Tuning a minibinder against a Campylobacter acyl-CoA thioesterase

The target is an acyl-CoA thioesterase from Campylobacter: MQEALIKTIAMPSDIDKEGKISAGWVSKQLDLAAGVAVKELTGQRSVTIAMNNIHFKEPILVGDYVLCFARITKLGKSSIKIQLHIDLKRLDTQGFSLKKEVISAEATFVSLDKNGKKIDLSLLDKEKQGCF

The starting minibinder is: MSEEFEMRAFTLETYIIYRQFARQFRQMAEKAKREGDEKGFRYYSRILARFRRKVAELARALQ

Structure prediction before any mutation:
């Protein structure tokens, strides 16, 4: 997967009480990207089970274009592991620059059927199972 | 679509967005001043100045 699944911009309304783009805002972007990747895989709604190992290498600033990437790394019986990262596009004195992998994280999702039951991932189309 | 056209469109879009951000930080600075929040006033004023510089840079690029 080479394209960002979430493309947004950090806005003034996204600052926290200390005037910074919060970890909570970042976690929301990562969760959204993971959800898109899982929806693409299973076609069904999903729930986040865990978000782990969130590493912040640089702060996100208001005005940054935030690009979130998600890659499915493992399928369990009903769980899906996703590797996540964020690139930034930031305007400085020499124009826009791309800052790669300024944030990384790992997520675990479970897809649910229309009745709210966990989906058995072994029943997925074999082509879809090979995408990771 | 030419690379030059796409870059100019992106620059214009960013210019419009950053002008709106400057207005919002001006409002935040003014609110902080009215409420006696001196720390907030200085902080938002500093960010406002930064965005005004960014807006000027983008305006020059659009000439």
């Amino acid at each position: 997967m080479q394209e960002a699944l979430i493309k947004t911009i950090a806005m003034p309304s996204d600052i926290d009480k200390e005037g910074k783009i919060s970890a909570g805002w970042v976690s929301k972007q990562l969760d959204l990207a993971a959800g898109v990747a899982v929806k693409e895989l299973t076609g069904q709604r999903s729930v986040t089970i865990a978000m782990n190992n969130i590493h912040f290498k640089e702060p996100i600033l208001v005005g940054d274009y935030v690009l979130c990437f998600a890659r499915i790394t493992k399928l369990g019986k009903s769980s899906i592991k996703i590797q996540l990262h964020i690139d930034l596009k930031r305007l400085d004195t020499q124009g826009f620059s791309l800052k790669k992998e300024v944030i990384s994280a790992e997520a675990t999702f479970v897809s649910l059927d229309k009745n709210g039951k966990k989906i058995d991932l072994s029943l997925l189309d074999k082509e879809k199972q090979g995408c990771f | 679509m030419s690379e030059e056209f796409e870059m100019r469109a992106f620059t214009l879009e960013t210019y419009i967005i950053y002008r709106q951000f400057a207005r919002q930080f001006r409002q935040m600075a003014e609110k902080a001043k009215r409420e006696g929040d001196e720390k907030g006033f200085r902080y938002y004023s500093r960010i406002l100045a930064r965005f005004r510089r960014k807006v000027a840079e983008l305006a020059r690029a659009l000439q």

Every structure and every effect on binding described here is computed rather than measured.

In the starting binder, Y43 on helix 2 rests against the target's G19 and hydrogen bonds to its backbone. What happens to affinity when Y43M is introduced?

Result: Predicted affinity falls. The binder adopts a different pose, with M43 against target L75 and L121. Methionine has no hydroxyl, and losing the hydrogen bond may leave this version of the binder less firmly positioned. Y43 stays.

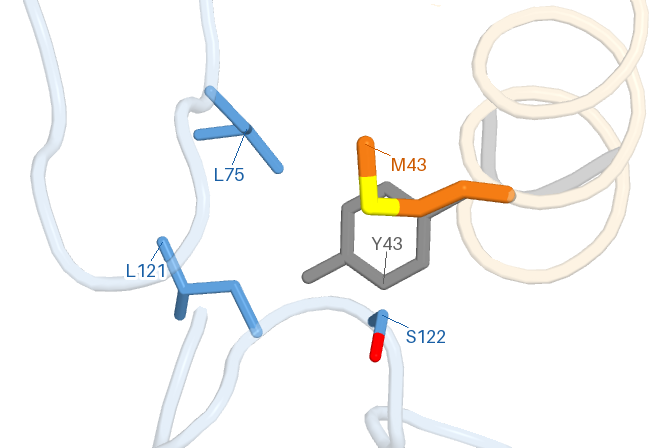
Y43M in an overlay near target L75, L121 and S122, with the old side chain gray, the new one orange and target residues blue. In every panel, a dashed line is a polar contact in that particular model; the text counts only contacts that most of the models share.

On helix 1, the binder's Y18 hydrogen bonds to the backbone of target G63 and lies against both G63 and L91. What's the effect of Y18V on binding?

Result: Strongly negative, in the prediction. The binder can no longer be placed reliably on the target. Valine is probably too short to span the two residues, and its side chain cannot form the hydrogen bond.

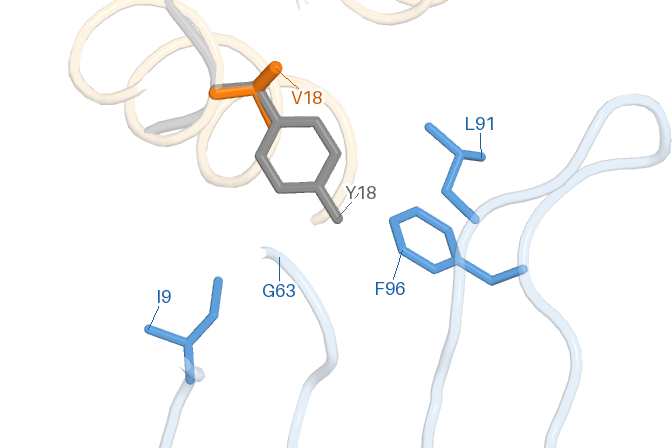
Y18V in an overlay with target I9, G63, L91 and F96.

L58, on binder helix 2, also leans on target L91. After L58V, does the binder bind more or less avidly?

Result: Much less avidly, the prediction suggests, and no dependable pose emerges. Valine is still hydrophobic, but it is shorter and branches next to the backbone, so it may both fall short of L91 and suit the helix less well.

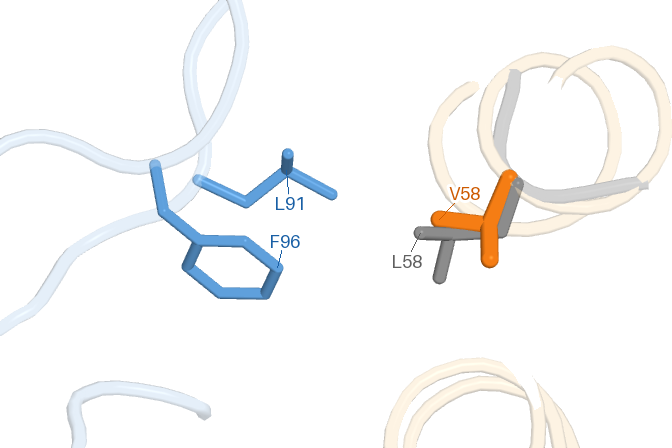
L58V in an overlay with target L91 and F96.

The binder's F51, on helix 2, covers V62 and G63 of the target. How does F51S alter the interaction?

Result: The modelled interaction is greatly diminished, and the binder's position becomes uncertain. Glycine leaves its backbone open for a flat ring to lie on, and a small, polar serine is unlikely to cover the same surface.

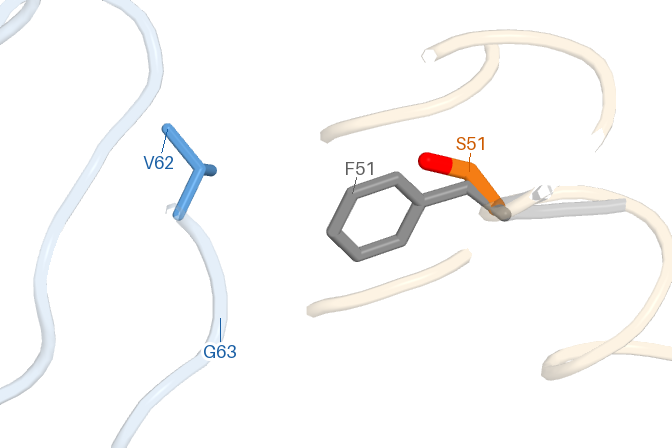
F51S in an overlay with target V62 and G63.

I17, on binder helix 1, only grazes target I9 and Y65. Is binding worse or better with I17F?

Result: Far worse, as predicted, with no trustworthy placement of the binder. There may be no room for a rigid ring here, though the light original contacts do not explain so large a loss.

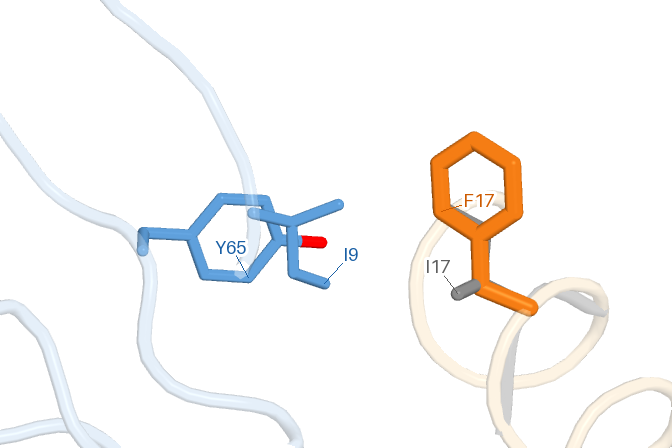
I17F in an overlay with target I9 and Y65.

From helix 1, the binder's F21 nestles among target I9, M11, P12, V62 and G63. What happens to affinity with F21D?

Result: Computed affinity falls sharply, and the complex has no well-defined arrangement. Aspartate would bring a negative charge to a largely nonpolar patch while filling little of it, a likely double penalty.

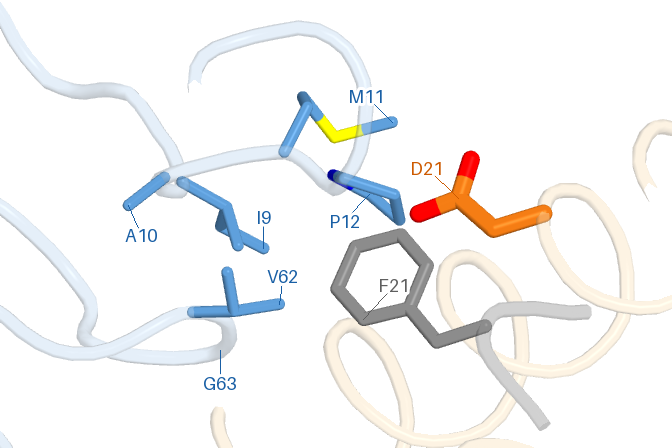
F21D with target I9, A10, M11, P12, V62 and G63.

Near the beginning of helix 1, binder F10 sits against target Y65, K89 and F96. What's the effect of F10Y on binding?

Result: The predicted effect is strongly negative. The binder shifts to another pose, in which Y10 makes no lasting contact with the target. Only a hydroxyl has been added, which suggests that the original site has little tolerance for extra length or polarity.

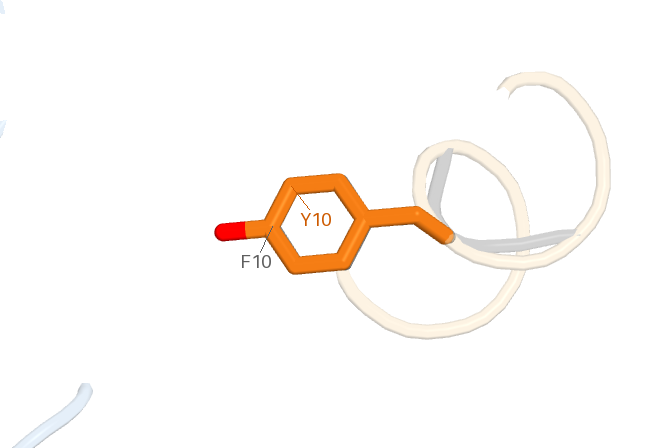
F10Y in an overlay, with no target residues drawn.

The best design so far is still the starting one, with its F10 against target Y65, K89 and F96. After F10A, does it bind more or less avidly?

Result: Far less avidly, according to the prediction. The pose changes again, and A10 has no consistent partner on the target. Alanine is nonpolar, so a lack of polarity alone seems insufficient: the broad surface of the ring probably matters too.

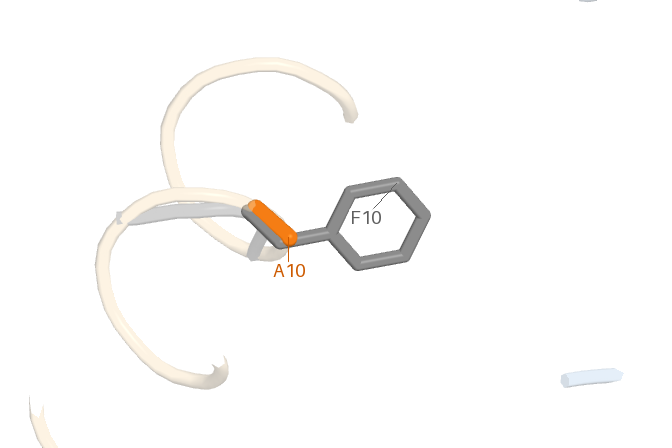
F10A in an overlay, shown without target residues.

Binder F21 occupies the patch formed by target I9, M11, P12, V62 and G63. How does F21Y alter the interaction?

Result: The computed interaction is much weaker. The binder sits differently, and Y21 touches only target I9 and M11. The patch may offer the hydroxyl neither space nor a hydrogen bond partner, even though the ring is retained.

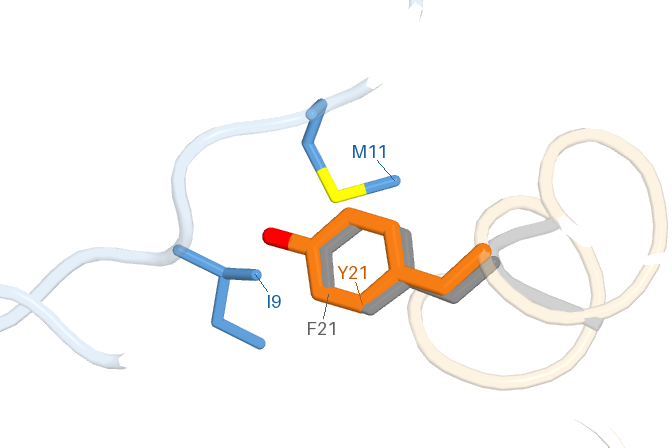
F21Y in an overlay with target I9 and M11.

I47, on binder helix 2, makes no persistent contact with the target. Is binding worse or better with I47F?

Result: Better, in the prediction. F47 brushes target G19 and V62, and the nearby binder residue Y43 gains contact with target E18. The ring's own contacts are light, so it may help partly by settling its neighbors against this loop. I47F is carried forward in the best design so far.

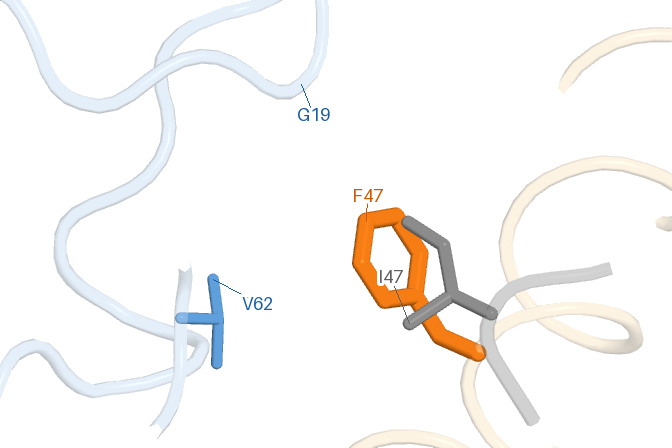
I47F with target G19 and V62.

The binder's F10 still meets target Y65, K89 and F96. What happens to affinity when F10Q is introduced?

Result: Predicted affinity drops steeply. The binder takes up a different position, and Q10 holds no stable contact with the target. A flexible, polar amide is presumably a poor substitute for a ring beside two aromatic residues, in keeping with the tyrosine and alanine results.

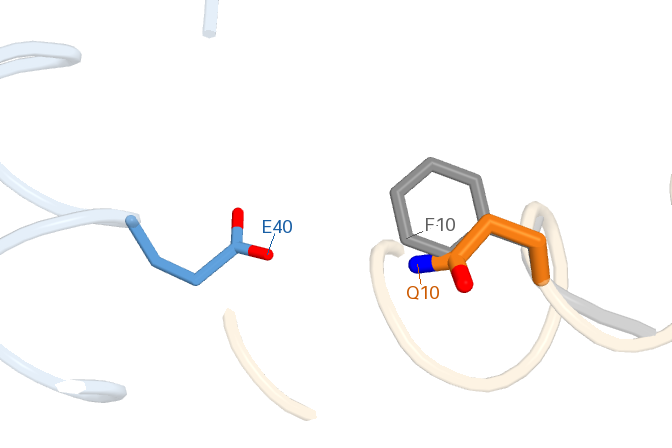
F10Q in an overlay with target E40.

Binder F21 likewise remains among target I9, M11, P12, V62 and G63. What's the effect of F21H on binding?

Result: Strongly negative, as modelled, with no reliable pose. Histidine is flat and aromatic, but its nitrogens prefer water or hydrogen bond partners. As with aspartate and tyrosine, polarity looks like the problem.

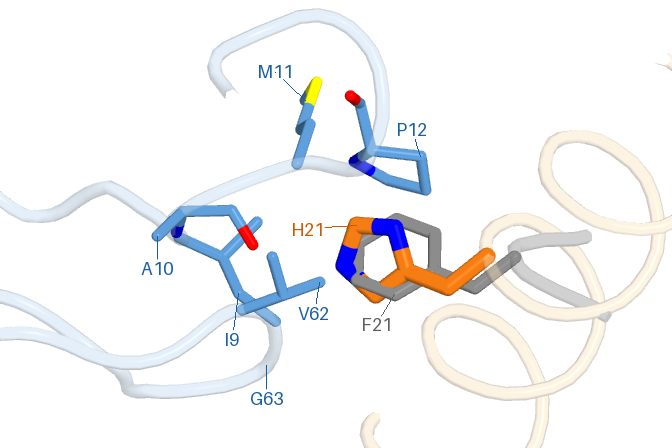
F21H in an overlay with target I9, A10, M11, P12, V62 and G63.

Toward the end of helix 2, binder E57 just skims target D92 and T93. After E57Q, does the binder bind more or less avidly?

Result: More avidly, the prediction suggests. Q57 lies against target L91 and T93 and hydrogen bonds to the backbone of D92. Glutamine has nearly the shape of glutamate, but it is neutral and can donate hydrogen bonds, which probably lets it approach an acidic residue that would repel glutamate. The best design so far becomes I47F+E57Q.

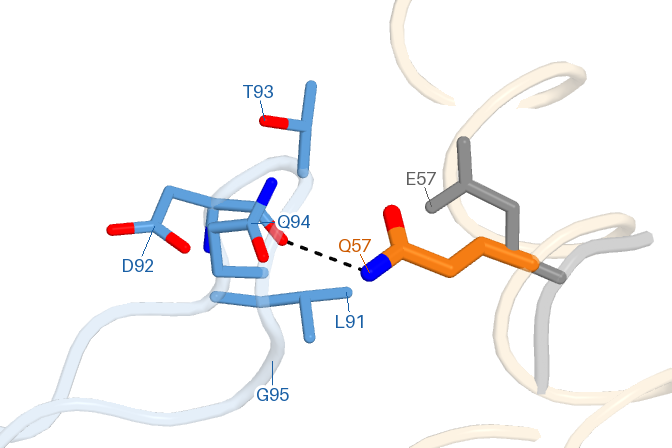
E57Q with target L91, D92, T93, Q94 and G95.

In this design, the ring of binder F21 spans target I9, M11, P12, V62 and G63. How does F21V alter the interaction?

Result: The predicted interaction is diminished. V21 reaches only target M11 and P12. Elsewhere, binder I17 meets target I9, binder M28 meets target I15, and binder Q24 hydrogen bonds to the backbone of target S13, while binder Y43 loses its hold on target E18. Valine seems to have suitable chemistry but too little bulk, and the new contacts do not make up the difference. F21 stays.

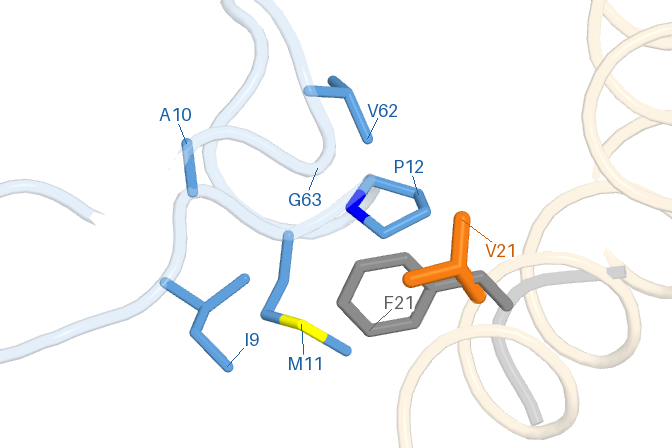
F21V with target I9, A10, M11, P12, V62 and G63.

Binder Y43 now rests on target E18 and G19 and hydrogen bonds to the backbone of each. Is binding worse or better when Y43M is added to I47F+E57Q?

Result: Better, as computed. M43 lies along target K17, E18 and G19. Binder Y44 gains contact with target I15, and binder F47 settles onto target I15 and G19. The same mutation lowers predicted affinity in the starting binder, so context matters. Perhaps the neighboring F47 now steadies the pose and lets a flexible chain follow the loop, though no design separates its role from that of Q57. The best design so far is now Y43M+I47F+E57Q.

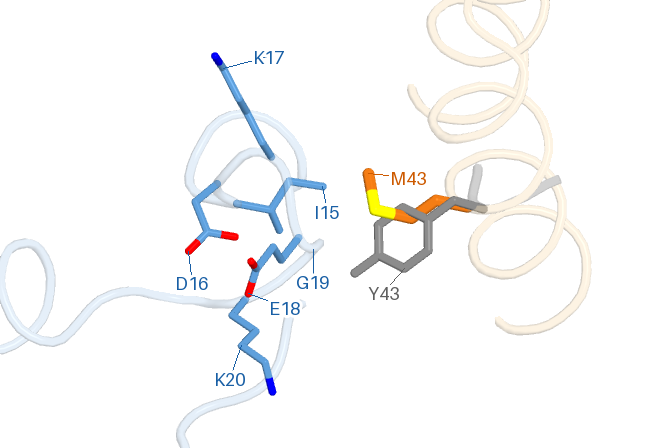
Y43M with target I15, D16, K17, E18, G19 and K20.

The binder's M43 runs alongside target K17, E18 and G19. What happens to affinity with M43I?

Result: Predicted affinity holds roughly steady. I43 touches only target E18, and binder F47 loses contact with target I15. Those lost contacts are apparently dispensable, and either nonpolar chain serves in this setting. M43 is kept.

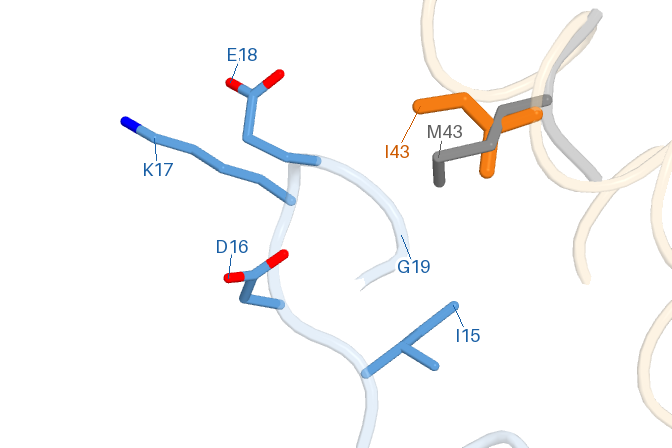
M43I with target I15, D16, K17, E18 and G19.

Binder Y18 still bridges target G63 and L91, with a hydrogen bond to the G63 backbone. What's the effect of Y18L on binding?

Result: The computed effect is strongly negative. L18 only grazes target L91. Farther away, binder M43 loses target K17 and E18, and binder F47 loses target I15. Together with Y18V, this suggests that tyrosine helps seat the whole binder, although neither mutation distinguishes the value of the ring from that of the hydroxyl.

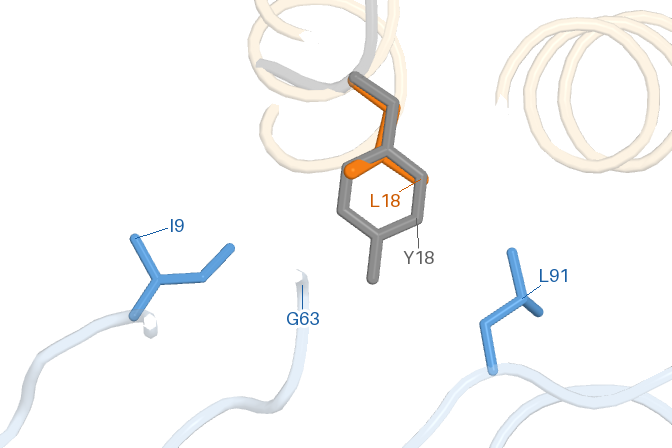
Y18L with target I9, G63 and L91.

In the best design so far, binder F47 presses against target I15 and G19. After F47M, does the binder bind more or less avidly?

Result: Apparently neither; predicted binding is about the same. M47 keeps only the contact with target G19. Methionine's long chain may supply the reach that the original isoleucine lacks, with no need for a ring. F47 is retained.

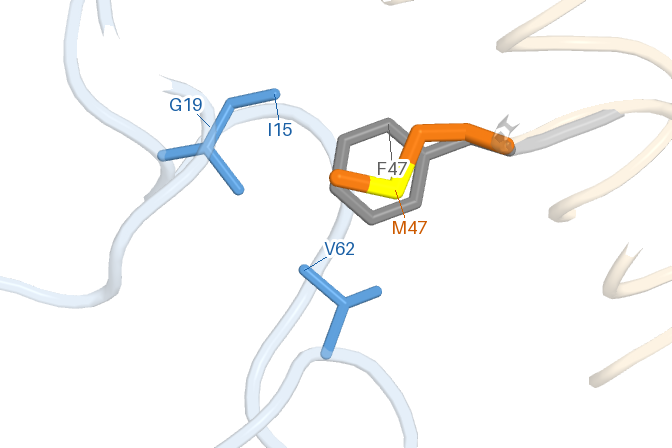
F47M with target I15, G19 and V62.

Starting again from binder F47 against target I15 and G19, how does F47Y alter the interaction?

Result: It leaves the predicted strength essentially unaltered. Y47 hydrogen bonds to the backbone of target G19 and touches target V62, while binder M43 loses target K17. The hydroxyl is probably tolerated because it finds a partner, with gains and losses roughly cancelling. F47 stays.

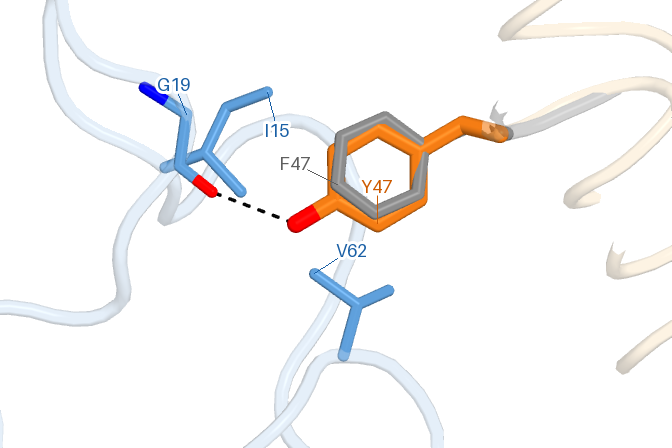
F47Y with target I15, G19 and V62.

The best design overall is Y43M+I47F+E57Q, which has a confidently modelled interface and is predicted to bind far better than the start: MSEEFEMRAFTLETYIIYRQFARQFRQMAEKAKREGDEKGFRMYSRFLARFRRKVAQLARALQ

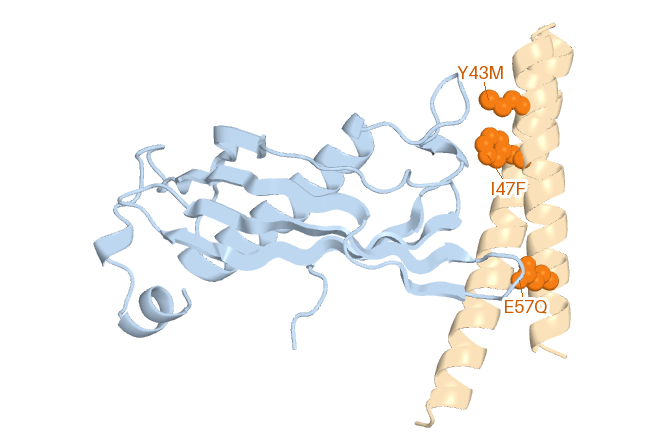
The whole complex, with the target pale blue, the binder pale orange and the side chains of Y43M+I47F+E57Q as orange spheres.

Against this target, the predictions favor an interface built on large, mostly aromatic side chains. On helix 1, they call for phenylalanine at binder position 10, against target Y65 and F96, and at position 21, among target I9, M11, P12, V62 and G63. Position 18 does best with tyrosine, which reaches target L91 and the backbone of G63. On helix 2, binder F51 covers target V62 and G63, and binder L58 meets target L91 and F96.

Around that core, the predictions prefer neutral glutamine to glutamate at binder position 57, beside target D92. Position 47 benefits from a side chain that reaches target G19, with phenylalanine, methionine and tyrosine doing about equally well. Position 43 favors methionine or isoleucine once F47 and Q57 are present.

The changes to avoid, by these predictions, are shrinking any of the core side chains, putting a phenylalanine ring at binder position 17, and adding polarity at binder positions 10 or 21, even a single hydroxyl.